The target is a CULT domain-containing protein.

Target sequence: MEVICKQSPHRVSGEESKILSQKEEIIVCAYCNHYITDPLKQIIVNGSFSHVFANPHGYVFEIGCFSHAGGCRPSSMSSDEFSWFTGFSWQICSCNYCSNHLGWMFSSKLKIFYGLILERLIFP

Starting minibinder: NKEERLKLLREAFYIYQELMNKYFEEGNLEKLREVLKDFFEFFKKYGGDFEYPEEILEEFMKRLEKR

Structure prediction before any mutation:
Amino acid sequence: MEVICKQSPHRVSGEESKILSQKEEIIVCAYCNHYITDPLKQIIVNGSFSHVFANPHGYVFEIGCFSHAGGCRPSSMSSDEFSWFTGFSWQICSCNYCSNHLGWMFSSKLKIFYGLILERLIFP
Amino acid sequence: NKEERLKLLREAFYIYQELMNKYFEEGNLEKLREVLKDFFEFFKKYGGDFEYPEEILEEFMKRLEKR
């Protein structure tokens, strides 16, 4: 159940949802199509928007960096263990609507940003 | 001893991550695959609680190669 959420009833078809998303220029959850962030929130961290990272448990991800991601929430305790961004602690971030894992919120003393799993997002 | 082992694991972790970022930014997917495989084998041997299904890495690399 962690991968698939209960979908809201379709209004008409996926065509109308795609058109609305493009018209609003927003980035949505790939699992439930609800708002996550937008392209203007993309940022460069350590010289790149996107990164490939692995964890010590054998998972690998391609992430994109965002300054804000209002459609997701931190869903774990903060940890600095094996952080991909030196000087930042991390918390798991999940979609506000379907709770699927979308990435991490990275925090330092005065800065936060979001590393979101690109394949779990739909860009306009 | 355990603390020295953890310190070495952390140091190795960041060296591997720097290499992953380098090869990914260069578009050198062959080297990226090699680094990821080496990282997972290293942590499988020395990192403790670890499961690495090779098909997950292969599926990830295939998605990158299709871009």
């Amino acid at each position: 159940m962690e991968v698939i959420c209960k979908q809201s009833p379709h209004r008409v078809s996926g065509e109308e949802s795609k058109i609305l998303s493009q018209k609003e220029e927003i980035i949505v959850c790939a699992y439930c199509n609800h708002y996550i962030t937008d392209p203007l929130k993309q940022i460069i961290v350590n010289g790149s928007f996107s990164h490939v990272f692995a964890n010590p448990h054998g998972y690998v991800f391609e992430i994109g960096c965002f300054s804000h991601a209002g459609g997701c929430r931190p869903s774990s305790m903060s940890s600095d263990e094996f952080s991909w961004f030196t000087g930042f602690s991390w918390q798991i971030c999940s979609c506000n609507y379907c709770s699927n894992h979308l990435g991490w919120m990275f925090s330092s003393k005065l800065k936060i940003f979001y590393g979101l799993i690109l394949e779990r997002l739909i860009f306009p | 001893n355990k603390e020295e082992r953890l310190k070495l694991l952390r140091e190795a972790f960041y060296i591997y991550q720097e290499l992953m970022n380098k090869y990914f930014e260069e578009g050198n997917l062959e080297k990226l695959r090699e680094v990821l495989k080496d990282f997972f084998e290293f942590f499988k041997k020395y990192g403790g609680d670890f499961e690495y299904p090779e098909e997950i890495l292969e599926e990830f690399m295939k998605r990158l190669e299709k871009r």

All structures and effects on binding described here are computed predictions, not measurements.

Can you tell me whether mutating the binder with F24Q and R63P improves or worsens binding?

Prediction: It worsens it greatly, and the starting design remains the incumbent. Binder F24, in helix 1, rests against target S50, H51, V52 and E62, while binder R63, in helix 3, forms a salt bridge with target E119. The mutant cannot be placed reliably on the target. Losing the ring or putting proline in a helix could each be responsible.

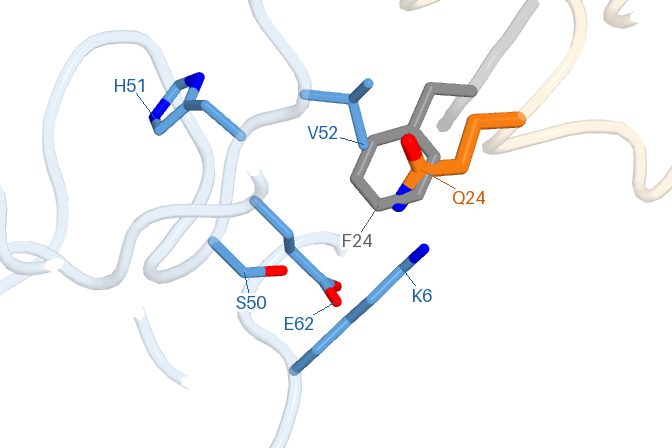
F24Q, with the old side chain gray, the new one orange, and target residues including S50, H51, V52 and E62 blue. In every panel, a dashed line is a polar contact in that particular model; only those that persist from model to model count as bonds in the text.

What do Y52P and I56E do to affinity?

Prediction: They raise it, and both are kept. In a binder loop, proline settles against target G58, which tyrosine only grazed. In helix 3, glutamate replaces an isoleucine with no steady contact, meeting target Y59 and hydrogen bonding to the backbone of target V60. Either mutation may account for the gain.

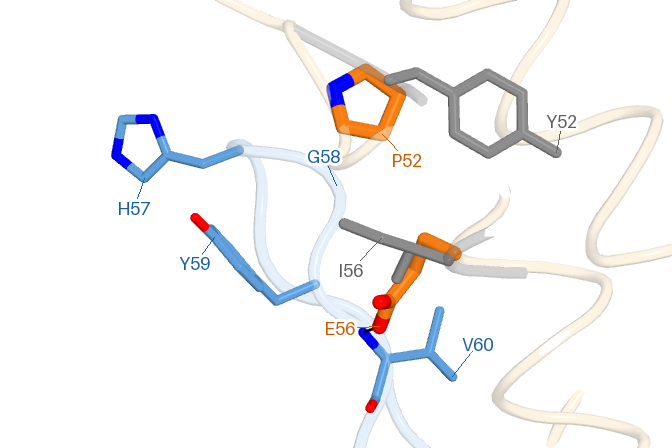
I56E and Y52P beside target H57, G58, Y59 and V60.

How does the mutant with R10H and F24V compare with the incumbent in affinity?

Prediction: It falls far short. In helix 1, H10 still touches target F82 but lacks arginine's salt bridge to target E81. Valine reaches only V52 of the target patch that the ring covered, and binder M20 loses target F53 and A54. Both replacements may simply be too short.

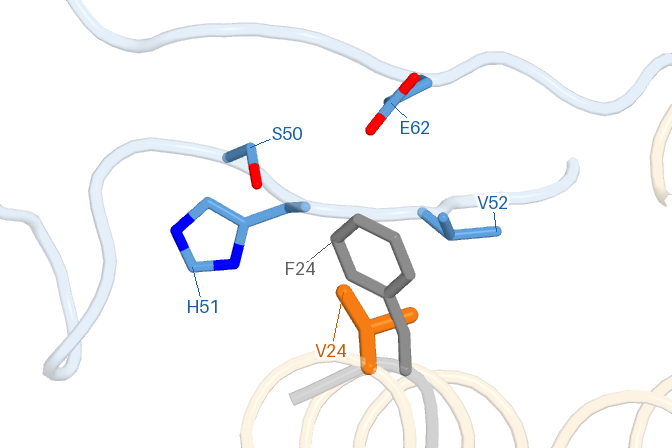
F24V beside target S50, H51, V52 and E62.

Is the mutant with E25L and F60Y a stronger binder?

Prediction: No, it is much weaker. Leucine in helix 1 touches target S48 as glutamate did. Tyrosine in helix 3 keeps target V52 and V60 but loses F61 and E62. Its hydroxyl may fit poorly there, although the two mutations cannot be separated.

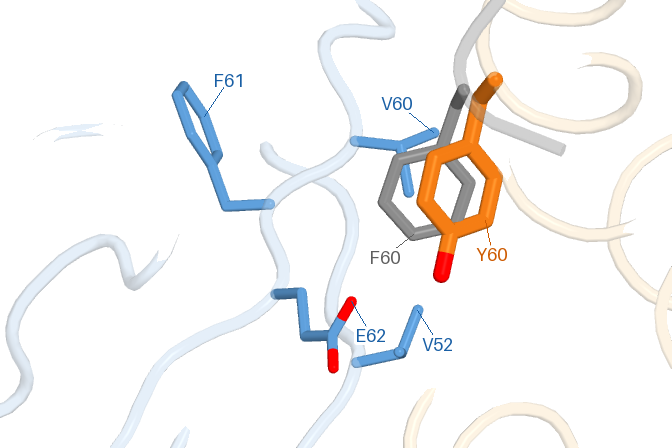
F60Y beside target V52, V60, F61 and E62.

How would you rate the effect of F40R on binding?

Prediction: Beneficial, most likely, and this mutant becomes the incumbent. The helix 2 residue trades contact with target V60 for a hydrogen bond to the backbone of target G58. Glycine leaves its backbone accessible, which plausibly suits a long donor such as arginine.

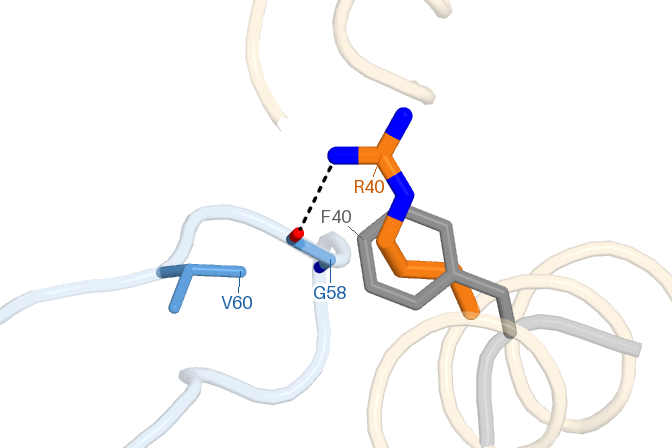
F40R beside target G58 and V60.

Does E25Q improve or worsen binding?

Prediction: It improves it, and is carried forward. Glutamate in helix 1 only brushed target N46 and S48, whereas glutamine hydrogen bonds to target S48 and the backbone of S50. An amide can donate hydrogen bonds as well as accept them, which may explain the difference. Binder N21 also gains a bond to the backbone of target V52.

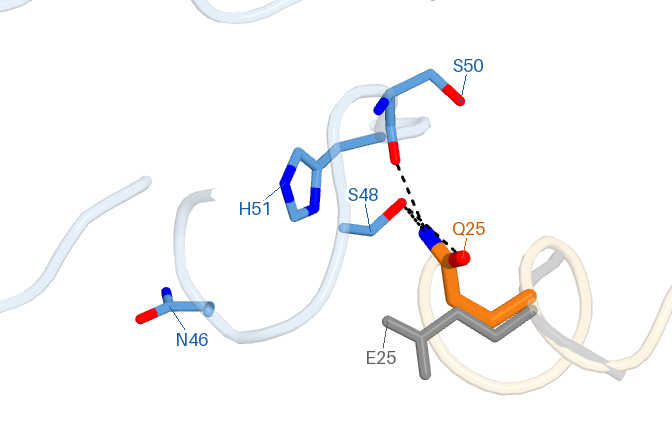
E25Q beside target N46, S48, S50 and H51.

Please excuse the basic question, but what does F13I do to affinity?

Prediction: It reduces it sharply. The phenylalanine in helix 1 lies against target N55, P56, F82 and W84, and isoleucine retains only P56 and F82. This partly aromatic patch seems to need a broad ring as well as hydrophobicity.

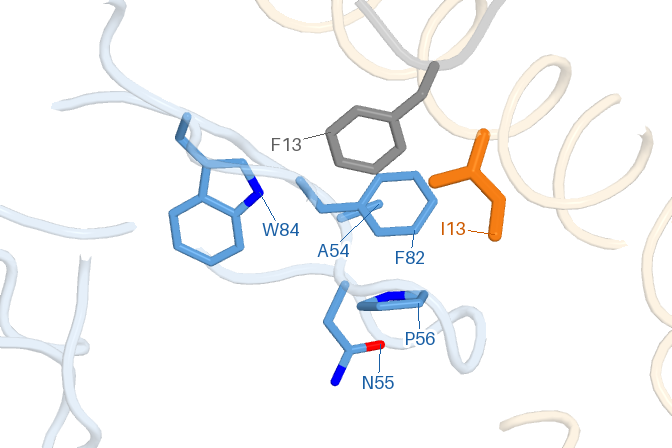
F13I among target N55, P56, F82 and W84.

How does the F13H mutant compare with the incumbent in affinity?

Prediction: It falls short. Histidine also keeps target P56 and F82 while losing N55 and W84, but it adds a hydrogen bond to the backbone of target A54. That bond or its flat ring may explain why it costs less than isoleucine.

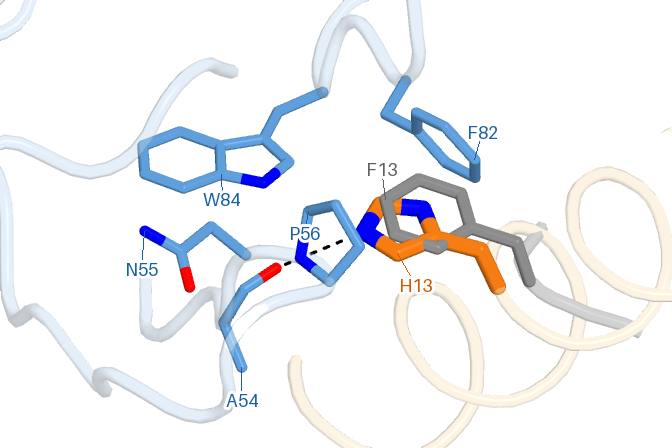
F13H among target A54, N55, P56, F82 and W84.

Do Y14E, N21I, F50V and F60W together make a stronger binder?

Prediction: No, a far weaker one, with no dependable bound arrangement. In the incumbent, N21 of helix 1 hydrogen bonds to target H51 and the V52 backbone, which an isoleucine side chain cannot do. The other mutations replace rings touching target F82, Y59 and the patch around V60, so the cause stays open.

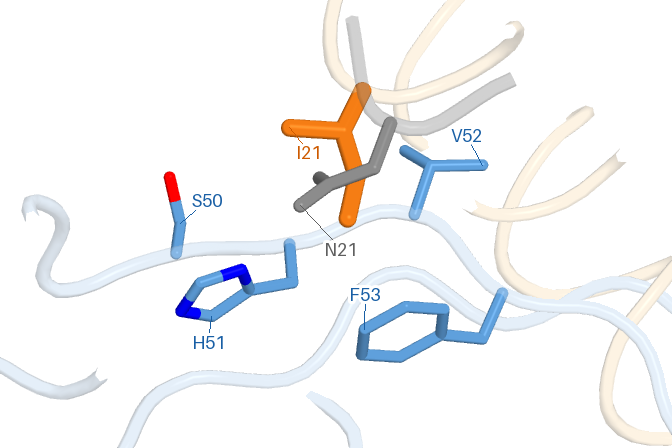
N21I laid onto the earlier design's pose, near target H51, V52 and F53.

How would you rate Y14Q, K37L, P52I and E56L together for binding?

Prediction: Very harmful, most likely. Binder Q14 still bonds to the backbone of target S83, and binder I52 still meets target G58 and Y59. Binder positions 37 and 56 make little or no contact either way. Elsewhere, binder R40, F50 and R63 lose some packing, but the contacts do not readily explain so large a drop.

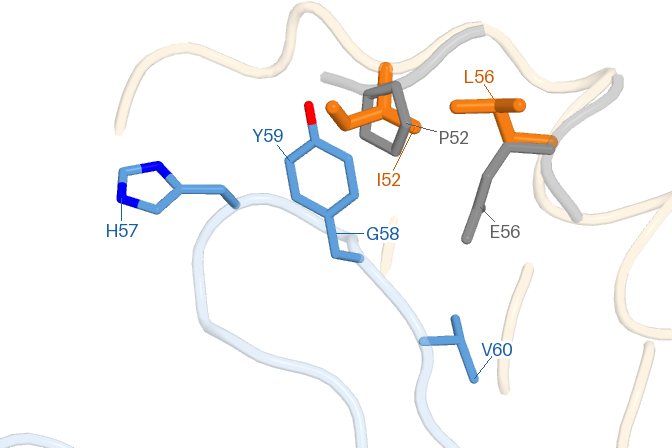
P52I and E56L beside target H57, G58, Y59 and V60.

Can you tell me whether combining E11K, Q17N, F24Y and D49V improves or worsens binding?

Prediction: It improves it, and all four are kept. Tyrosine preserves the ring's contacts and adds hydrogen bonds to target S50 and E62. Binder N17 gives up target W84 but retains the bond to the A54 backbone. The loop's V49 touches target H57 as aspartate did, and binder K11 has no steady partner. The new hydroxyl is an appealing explanation, but no mutant isolates it.

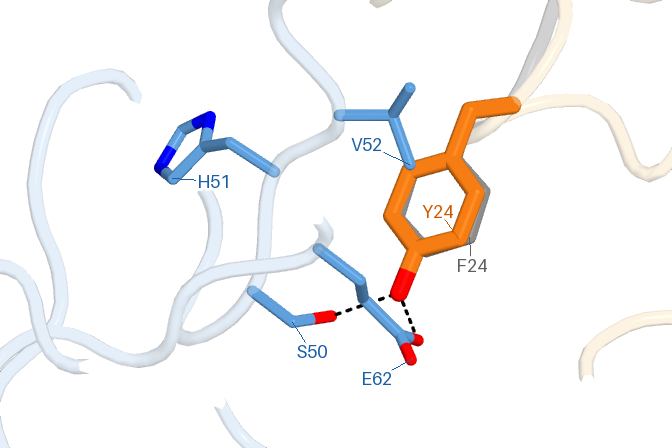
F24Y beside target S50, H51, V52 and E62.

What does M20Y do to affinity?

Prediction: It reduces it severely. Methionine in helix 1 fits against A54 on a target strand, and with tyrosine no convincing complex emerges. A rigid, bulky ring probably lacks room where the flexible chain sits.

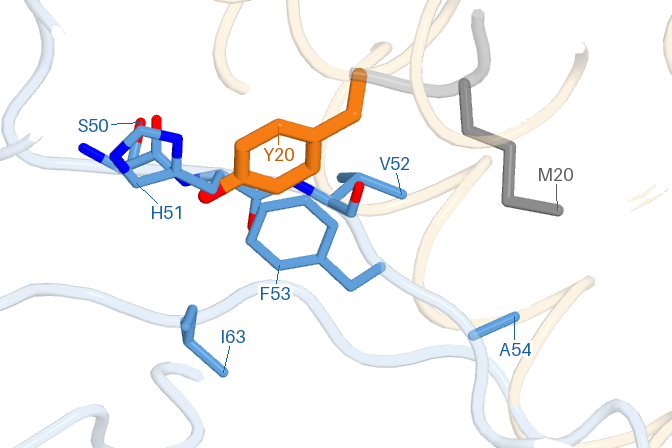
M20Y laid onto the earlier design's pose, near target V52, F53 and A54.

How does the mutant with N21S, Y24W, L57R and R63W compare with the incumbent in affinity?

Prediction: It trails far behind. Serine keeps a hydrogen bond to target H51 but loses the one to the V52 backbone. Binder W24 loses the hydrogen bond to target E62, and binder W63 the salt bridge to target E119, while binder position 57 stays out of contact. Binder Q25 and R40 also lose their hydrogen bonds, suggesting a broad loss of polar pairing.

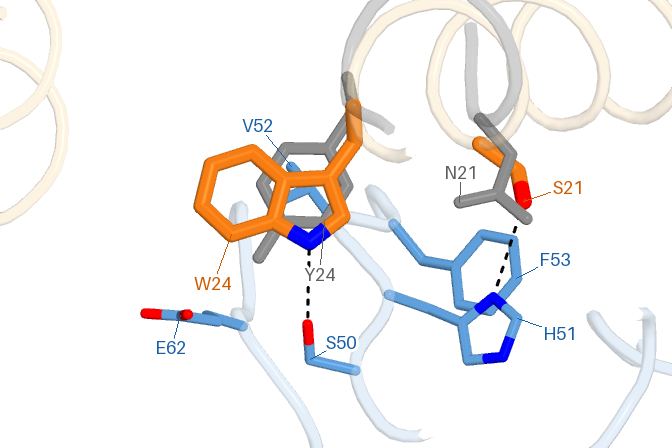
Y24W and N21S beside target S50, H51, V52, F53 and E62.

Is the F60V mutant a stronger binder?

Prediction: No, it is weaker. The phenylalanine in helix 3 spans target V52, V60, F61 and E62, whereas valine reaches only target V60. New contacts elsewhere, including binder P53 against target G58 and Y59, apparently cannot make up for the ring.

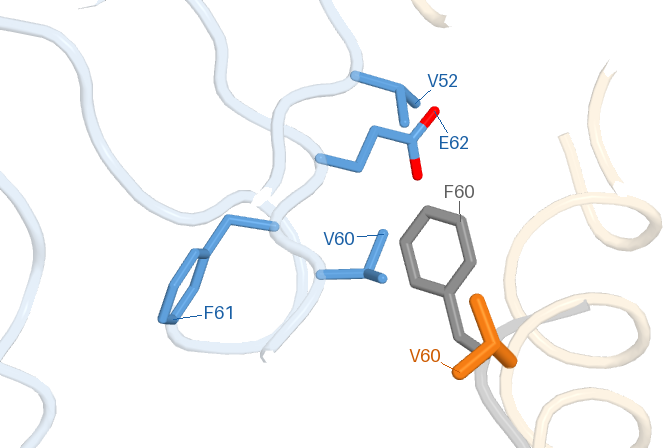
Binder mutation F60V beside target V52, V60, F61 and E62.

How would you rate the effect of N17L on binding?

Prediction: Very harmful, most likely. Asparagine in helix 1 touches target F53 and hydrogen bonds to the backbone of target A54. Leucine is similar in size but nonpolar, and the mutant's placement becomes uncertain, perhaps because that backbone is left without a partner.

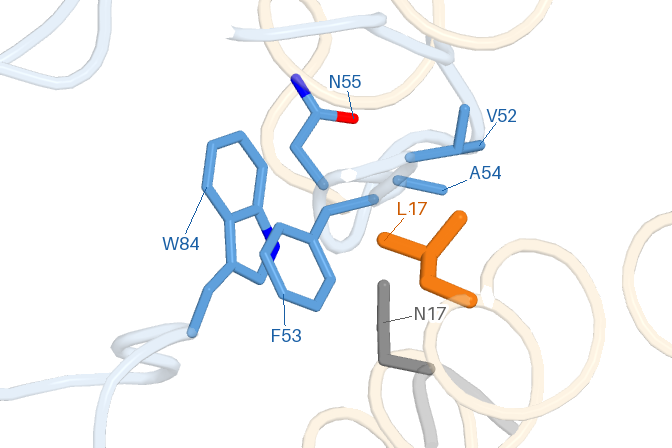
N17L laid onto the earlier design's pose, near target F53, A54 and W84.

Do Y14R, L36F, R40E and R63W together improve or worsen binding?

Prediction: They worsen it greatly, leaving no trustworthy bound structure. In the incumbent, Y14 hardly meets the target, but L36 touches target V60, binder R40 bonds to the target's G58 backbone, and binder R63 pairs with target E119. Crowding from the new ring and the loss of either arginine are all plausible causes.

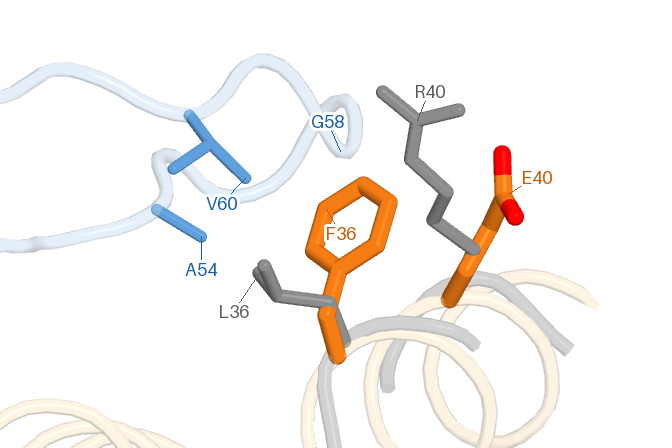
L36F and R40E near target A54, G58 and V60.

The best design carries E11K, Q17N, F24Y, E25Q, F40R, D49V, Y52P and I56E, and is predicted to bind far better than the start, with a confidently modelled interface.

Final sequence: NKEERLKLLRKAFYIYNELMNKYYQEGNLEKLREVLKDFREFFKKYGGVFEPPEEELEEFMKRLEKR

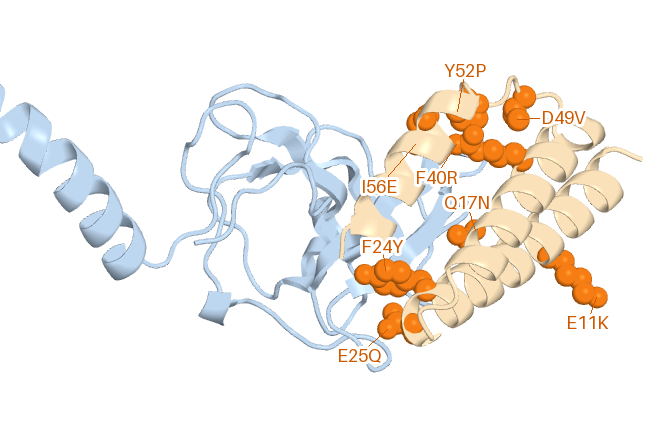
The final complex, with the target pale blue, the binder pale orange and side chains that differ from the start as orange spheres.

What does this target want from a binder?

The predictions favor aromatic rings at three binder positions: F13 against target P56, F82 and W84; Y24 across target S50, H51, V52 and E62; and F60 over target V52, V60, F61 and E62. They also favor polar side chains that reach the target's backbone, with binder N17, N21, Q25 and R40 bonding to target A54, V52, S50 and G58, respectively. A flexible M20 against target A54 and the salt bridge from binder R63 to target E119 round out the modelled interface.

Single mutations argue against shrinking binder F13 or F60, putting leucine at 17, or placing a bulky ring at 20. Replacing binder N21 or R63, or removing the ring at 24, also looks unfavorable, though that evidence comes only from combined mutations.